The target is a bacterial HIT domain-containing protein, with this sequence: MAQGESAVTDPACKACRGTWPRADHFVADLGLSKVYLHDDQFFPGWTVVVLQRHAAELFQLAPTERFQLIEEVNRVAKTLSEIFQAKKINYELLGNQLPHIHWHLIPRLADDPAPLEPVWRVPHEPVRLSGTPLREQIDRLALALQQVR

The starting design is a 125-residue nanobody: EVQLVESGGGLVQPGGSLRLSCAASGFIFSGFLIAWFRQAPGKEREGVSGIRWSDGTTYYADSVKGRFTISSDNAKNTVYLQMNSLRPEDTAVYYCARRYPIPGKALDVSVKSYWGKGTLVTVSS

Backbone model:
């Protein structure tokens, strides 16, 4: 956590308040960011990397922060690619509804039903993990993150 | 590498039972639907049964309901198909498939899937 660099929070921001992402989907703290499984796992391995301090745009970060953040994003993406044997990782930094910097990292697999579409355009029934399946996916991702430099 | 390995096929008399296994390596099942399909000689491949790993929801073709049971063992990353009261028309190569859980298409052969190599089940007297 970058608390020693004059932590910035916004009380109106649900990421800052800790009400999003779901606490029980937490995977790891990487230093500048925290890693969570996305709520809907229809695209398996969909992961959210959330900057710990509040900032809305990459250009508002110091160069050293941007470098470290992208390295943390890269570490998660590489881990996901290996675990899921992904053909591609989608890296999406959007923020229209929640400006607090967060990356969606989305494995796109060989048997993806719509590989040429962004996931946001693919109609589907959400896949919610709970209990043992959720714990197993979190634990495997957390362990694998420890092994990827 | 992603691998699906079927086992448990063989020769059995009508009325008998077999248990097929589908073991996965190189990937996590969670978030996927795992399904069994079968293909008899000269026929098109057809869906038999499926299980959604995330919540255990099961699917069965009408022709096998009450006779076949699909189950999973999370610790072994394995799906089983218990086939009871086998009939000659159940004779086929049985394939395990991993696929996305598209609504209404759990047993639809047209859904893009990762396929195993299959295991032969022969039901004859």
């Amino acid at each position: 956590m970058a608390q020693g660099e004059s932590a910035v929070t916004d009380p109106a921001c649900k990421a800052c308040r800790g009400t999003w992402p779901r606490a029980d989907h937490f995977v790891a703290d990487l230093g500048l960011s925290k890693v969570y499984l996305h709520d809907d796992q229809f695209f398996p391995g969909w992961t959210v990397v959330v900057l710990q301090r509040h900032a809305a745009e990459l250009f508002q970060l110091a160069p050293t922060e941007r470098f470290q953040l992208i390295e943390e994003v890269n570490r998660v993406a590489k881990t996901l690619s290996e675990i899921f044997q992904a053909k591609k990782i989608n890296y999406e930094l959007l923020g229209n509804q929640l400006p607090h910097i967060h990356w969606h990292l989305i494995p796109r697999l060989a048997d993806d039903p719509a590989p040429l579409e962004p996931v946001w355009r693919v109609p589907h029934e959400p896949v919610r993990l709970s209990g043992t399946p959720l714990r197993e996916q979190i634990d495997r991702l957390a362990l694998a993150l420890q092994q990827v430099r | 590498e992603v691998q699906l390995v079927e086992s448990g096929g063989g020769l059995v008399q009508p009325g008998g039972s077999l248990r097929l296994s589908c073991a996965a390596s190189g990937f996590i099942f969670s978030g996927f639907l795992i399904a069994w399909f079968r293909q008899a000689p000269g026929k098109e491949r057809e869906g038999v049964s499926g299980i959604r790993w995330s919540d255990g929801t099961t699917y069965y073709a009408d022709s096998v309901k009450g006779r076949f049971t699909i189950s999973s063992d999370n610790a072994k990353n394995t799906v089983y198909l218990q086939m009871n009261s086998l009939r000659p028309e159940d004779t086929a190569v049985y394939y395990c498939a991993r696929r996305y859980p598209i609504p209404g298409k759990a047993l639809d052969v047209s859904v893009k899937s990762y396929w195993g190599k299959g295991t032969l089940v022969t039901v004859s007297s």

Residues are numbered sequentially along each chain, without an antibody numbering scheme. Every structure here is computed, and every statement about binding comes from a prediction of the interface rather than a measurement.

The nanobody sits mostly on target loops. In its CDR3, Tyr100 lies against the target's Phe42, Phe43, Pro44, Asp111, Asp112 and Pro113, and Arg98 forms a salt bridge with Asp111. Pro101 meets the target's Phe42, Ile102 meets Pro113, and Pro103 meets Glu125. The binder's Lys112 rests on Asp111 and hydrogen-bonds to the backbone of Asp112.

In CDR1, Phe32 covers the target's Pro44 and Leu109, Ile28 contacts Ile83, Phe84 and Arg140, and Ser30 touches Leu129 while hydrogen-bonding to Gln137 on a helix. The binder's framework residue Val2 rests on the target's Gln85.

## Design 1

With Ser30→Met/Ser54→Leu/Arg98→Lys, predicted target binding is greatly diminished. No reliable pose emerges, so the new contacts are unknown. Methionine lacks the hydroxyl that Ser30 offers the target's Gln137, and leucine adds bulk in CDR2 where Ser54 only grazes the target. Lysine keeps the positive charge but may not reproduce arginine's reach and geometry at Asp111. Any of these could contribute, and the starting design is kept.

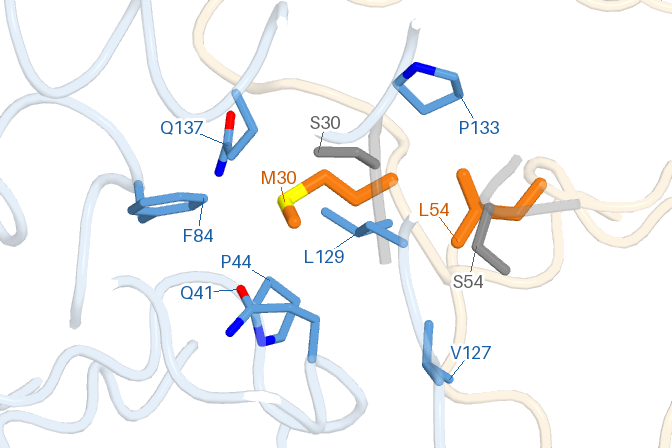
Ser30→Met and Ser54→Leu near the target's Val127, Leu129, Pro133 and Gln137, with old side chains in gray, new ones in orange and target residues in blue. Throughout, dashed lines are the polar contacts of just the one model drawn; the description keeps to bonds found in a majority of the models.

## Design 2

Ser54→Ala/Arg98→Phe/Arg99→Gln pushes predicted binding sharply downward. The model cannot place this binder with confidence. Alanine is a modest change at a lightly touching position, while the other substitutions remove positive charges near the target's Asp111, including its salt-bridge partner. The lost charge is a plausible cause, though it is not tested alone here. All three are dropped.

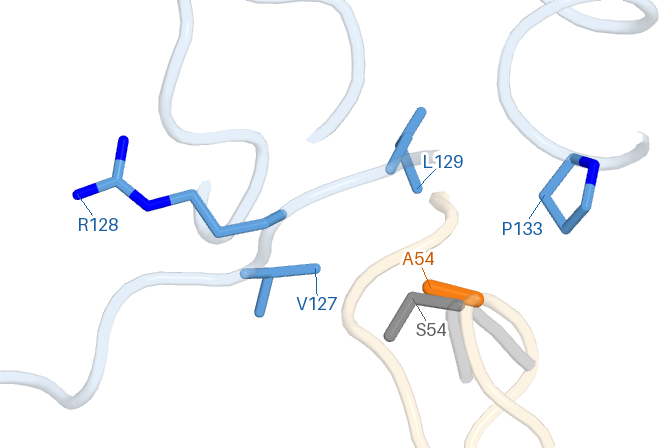
Ser54→Ala, laid onto the earlier pose, beside the target's Val127, Arg128, Leu129 and Pro133.

## Design 3

After Tyr114→Met, the predicted affinity for the target is higher. This CDR3 position only brushes the target's Asp111 with either side chain, so the contacts do not explain the gain. A slimmer, more flexible residue may be easier to accommodate at this edge. Met114 is carried forward in the best design so far.

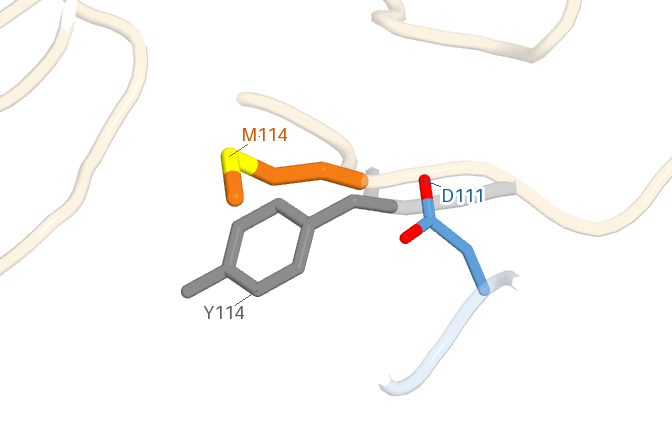
Tyr114→Met beside the target's Asp111.

## Design 4

The Ile28→Trp/Ser30→Tyr/Tyr100→Trp mutant shows diminished predicted binding. Trp100 keeps the tyrosine's contacts, reaches the target's Leu109 and adds a hydrogen bond to the backbone of Asp111. Tyr30 gives up the bond to Gln137, instead lying on Pro133 and bonding to Glu136.

Trp28 has no stable contact, whereas Ile28 rests on Gln137 in the best design so far. The binder's Val2 also leaves Gln85, and its Phe32 leaves Leu109. The larger rings may shift the binder enough to cost more than they add, and none is kept.

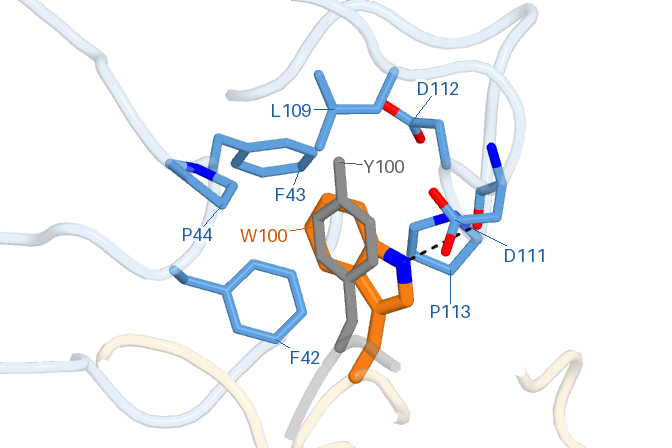
Tyr100→Trp among the target's Phe42, Phe43, Pro44, Leu109, Asp111, Asp112 and Pro113.

## Design 5

Ser113→Tyr drives predicted binding far downward. The binder's Ser113 makes only a glancing contact with the target's Asp111, yet the tyrosine variant has no dependable pose. So little contact cannot explain the loss directly. The ring may disturb the base of CDR3, and serine stays.

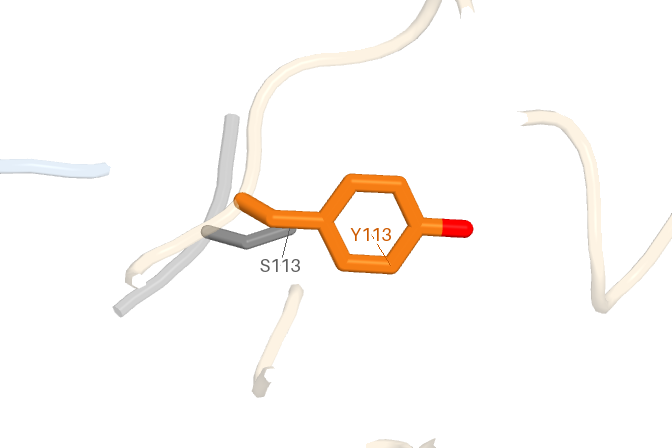
Ser113→Tyr, with no target residue close enough to be drawn.

## Design 6

After Pro101→Gly, the predicted affinity is much lower. The proline ring rests on the target's Phe42, and without it the model finds no convincing placement. Glycine removes that nonpolar surface and frees the backbone, which may also unsettle the neighbouring Tyr100 in CDR3. Proline is retained.

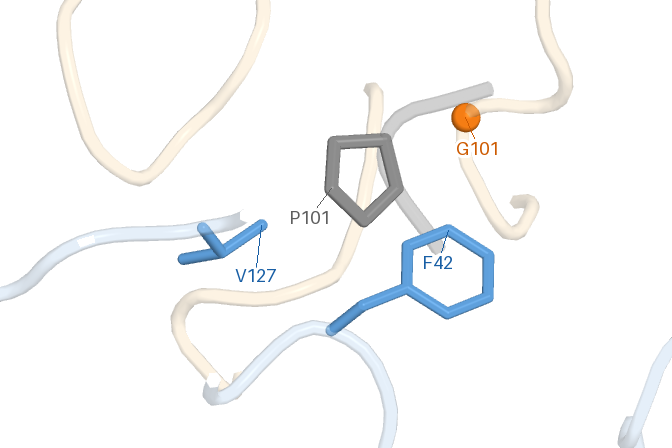
Pro101→Gly near the target's Phe42 and Val127.

## Design 7

With Ser54→Tyr, predicted target binding is enhanced. The serine only skims the target's Val127, Arg128, Leu129 and Pro133, while the tyrosine settles against Val127 and Leu129. Its broad ring probably covers nonpolar surface that serine is too small to use. Tyr54 joins Met114 in the best design so far.

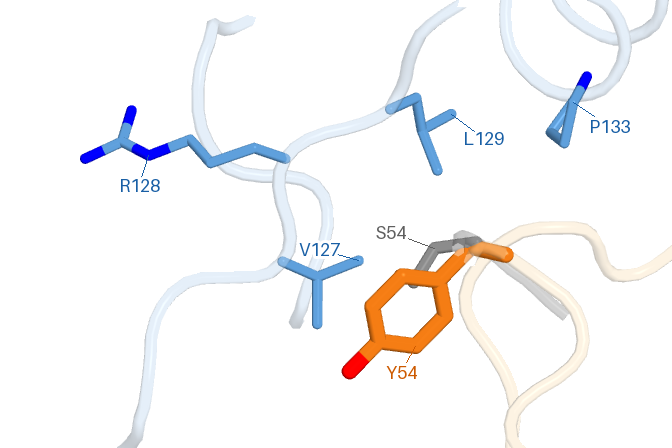
Ser54→Tyr beside the target's Val127, Arg128, Leu129 and Pro133.

## Design 8

Tyr54→Arg/Tyr100→Phe/Ile102→Leu sends predicted binding steeply downward. There is no trustworthy pose to inspect. Arginine replaces the ring on the target's Val127 and Leu129 with a charged chain, which is likely a poor match. Phe100 lacks the tyrosine hydroxyl, and Leu102 changes the branching of a residue that by now only grazes the target's Pro113. Their effects cannot be separated, and the set is dropped.

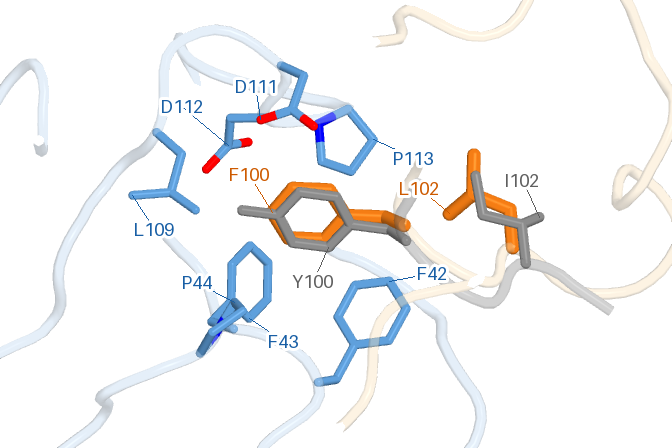
Tyr100→Phe and Ile102→Leu near the target's Phe42, Phe43, Pro44 and Asp111 to Pro113.

## Design 9

After Ser30→Gly, the predicted affinity is about the same. The hydrogen bond to the target's Gln137 disappears, and glycine only lightly touches that residue and Leu129. Meanwhile, the binder's Ile28 comes to rest on Gln137. Either this compensates or the bond contributes little. The best design so far keeps Ser30.

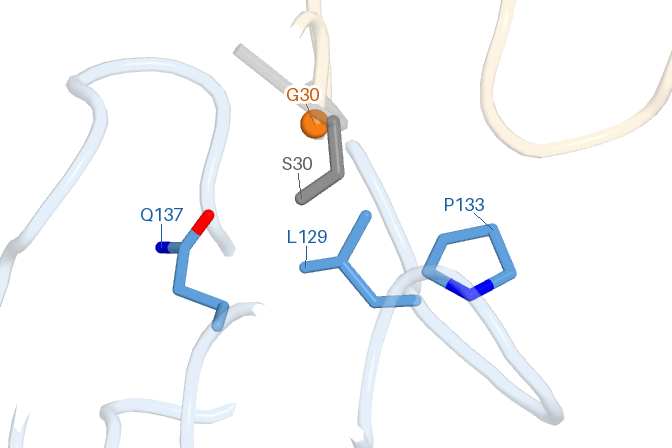
Ser30→Gly near the target's Leu129, Pro133 and Gln137.

## Design 10

In the Phe32→Leu mutant, predicted binding is essentially preserved. Leucine keeps the contact with the target's Pro44 but no longer reaches Leu109. This suggests that a smaller nonpolar side chain on Pro44 is enough and that the aromatic ring is optional. The substitution is not adopted at this point.

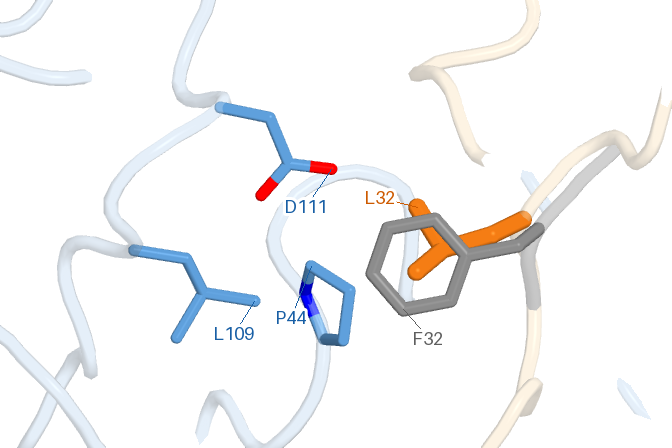
Phe32→Leu near the target's Pro44, Leu109 and Asp111.

## Design 11

Phe27→Ile/Gly31→Ser/Phe32→Leu pushes predicted binding upward. Gly31 barely reaches the target's Val127 and Leu129, whereas Ser31 sits against Gln41 and hydrogen-bonds to its backbone. Ile27 has no lasting contact in place of phenylalanine's faint ones with Ile83 and Arg140, and Leu32 again holds Pro44 alone.

Since Phe32→Leu is neutral by itself, the new bond from Ser31 is an attractive explanation, but Ile27 or the combination could also be reshaping CDR1. All three enter the best design so far.

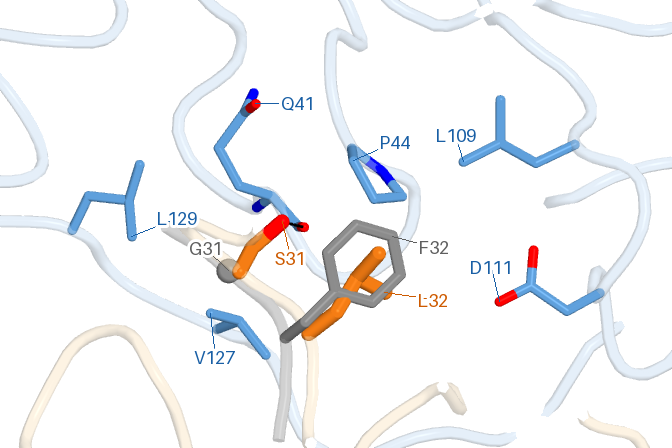
Gly31→Ser and Phe32→Leu near the target's Gln41, Pro44, Leu109, Val127 and Leu129.

## Design 12

After Ser31→Asn/Leu32→Ile/Tyr100→Glu, the predicted affinity is far lower. The binder's position becomes uncertain. Glutamate removes the ring lying on the target's Phe42, Phe43 and Pro44 and brings negative charge toward Asp111 and Asp112, making it the likeliest culprit. Asn31 and Ile32 could also upset the fit at Gln41 and Pro44. None is carried forward.

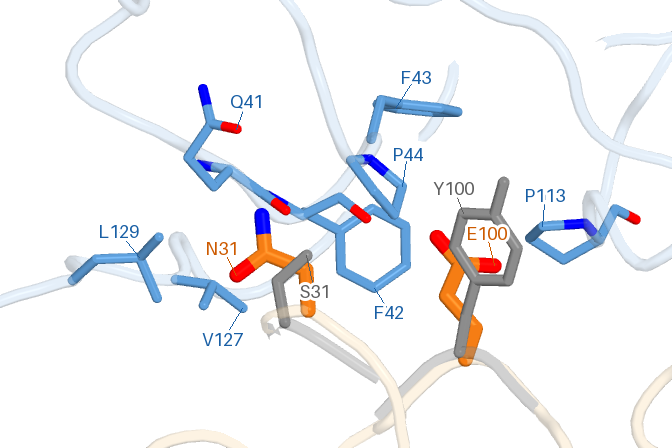
Tyr100→Glu and Ser31→Asn, laid onto the earlier pose, near the target's Gln41 to Pro44, Pro113, Val127 and Leu129.

## Design 13

With Met114→Gln, predicted target binding is diminished. Met114 now lies against the target's Asp111, and glutamine does the same, so the contacts offer no explanation. With methionine also favored over tyrosine, the position may suit a chain that is both flexible and nonpolar. Met114 remains.

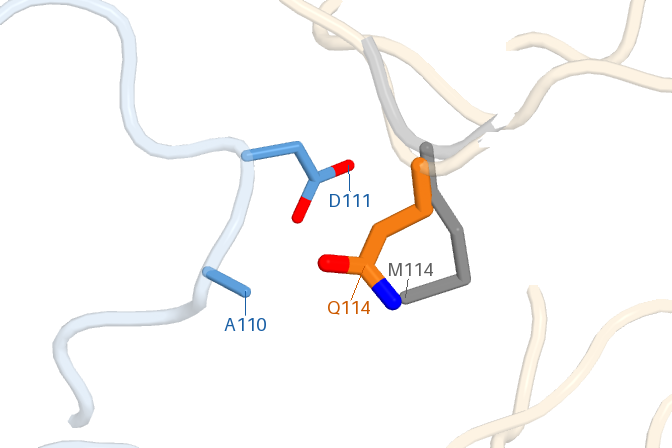
Met114→Gln beside the target's Ala110 and Asp111.

## Design 14

Arg98→Ser pulls predicted binding a long way down. The salt bridge to the target's Asp111 is gone, and the short, neutral serine hardly reaches that residue. The binder's Ser30 also loses its bond to Gln137, suggesting that the arginine helps position the whole nanobody. Arg98 stays, and its loss could likewise account for the results of designs 1 and 2.

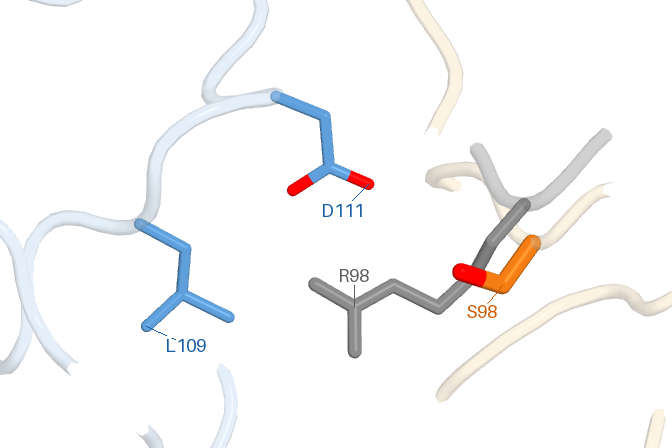
Arg98→Ser near the target's Leu109 and Asp111.

## Design 15

After Tyr100→His, the predicted affinity is about unchanged. Histidine still contacts the target's Phe42, Asp111 and Pro113 and gains a hydrogen bond to the backbone of Asp111, but it gives up Phe43, Pro44 and Asp112. The binder's Lys112 also loses its backbone hydrogen bond, which at this stage goes to the target's Ala110. The gain and losses appear to balance, and Tyr100 is kept.

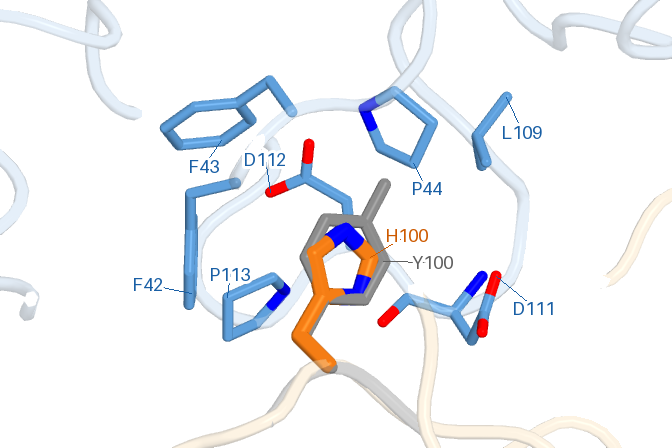
Tyr100→His among the target's Phe42, Phe43, Pro44, Leu109, Asp111, Asp112 and Pro113.

## Design 16

The Ile102→Pro/Pro103→Ala/Lys112→Glu mutant shows greatly diminished predicted binding. No credible pose is found. Moving the proline may reshape CDR3 where it brushes the target's Phe42 and Pro113 and rests on Glu125. Glutamate cannot donate lysine's hydrogen bond to the Ala110 backbone and would probably repel Asp111. Either change could be responsible, and the set is dropped.

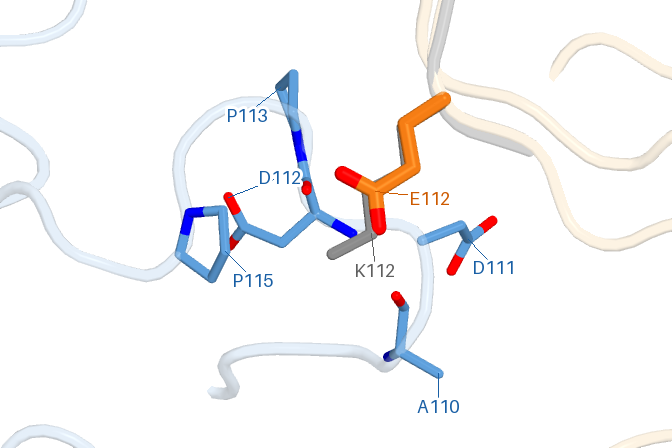
Lys112→Glu, laid onto the earlier pose, near the target's Ala110 to Pro113 and Pro115.

## The best design and what the target wants

Design 11 is the best overall, with a confidently modelled interface and far better predicted binding than the start. It carries Phe27→Ile/Gly31→Ser/Phe32→Leu/Ser54→Tyr/Tyr114→Met.

Its sequence is: EVQLVESGGGLVQPGGSLRLSCAASGIIFSSLLIAWFRQAPGKEREGVSGIRWYDGTTYYADSVKGRFTISSDNAKNTVYLQMNSLRPEDTAVYYCARRYPIPGKALDVSVKSMWGKGTLVTVSS

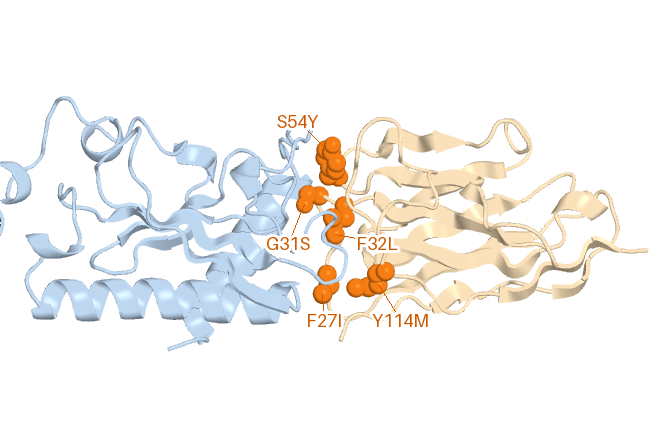
The final complex, with the target in pale blue, the binder in pale orange and the side chains that differ from the start as orange spheres.

The predictions favor a CDR3 that pairs Arg98 with the target's Asp111 and holds Pro101 against Phe42. Between them, position 100 suits a ring with a polar group, with tyrosine and histidine faring about equally. At the loop's base, the preference is for small Ser113 and flexible, nonpolar Met114. Lys112 also looks well matched to the acidic target loop, although it is never changed alone.

Outside CDR3, the predictions favor Tyr54 over the target's Val127 and Leu129, and phenylalanine or leucine at binder position 32 on Pro44. Ser31, bonded to the target's Gln41 backbone, is favored as a set with Ile27 and Leu32. Position 30 tolerates either serine or glycine.

The clearest things to avoid are replacing Arg98, loosening Pro101 to glycine and putting a large ring at 113. On the weaker evidence of combined substitutions, the predictions also disfavor bulky aromatics at binder positions 28 and 30, and acidic side chains facing the target's Asp111 and Asp112.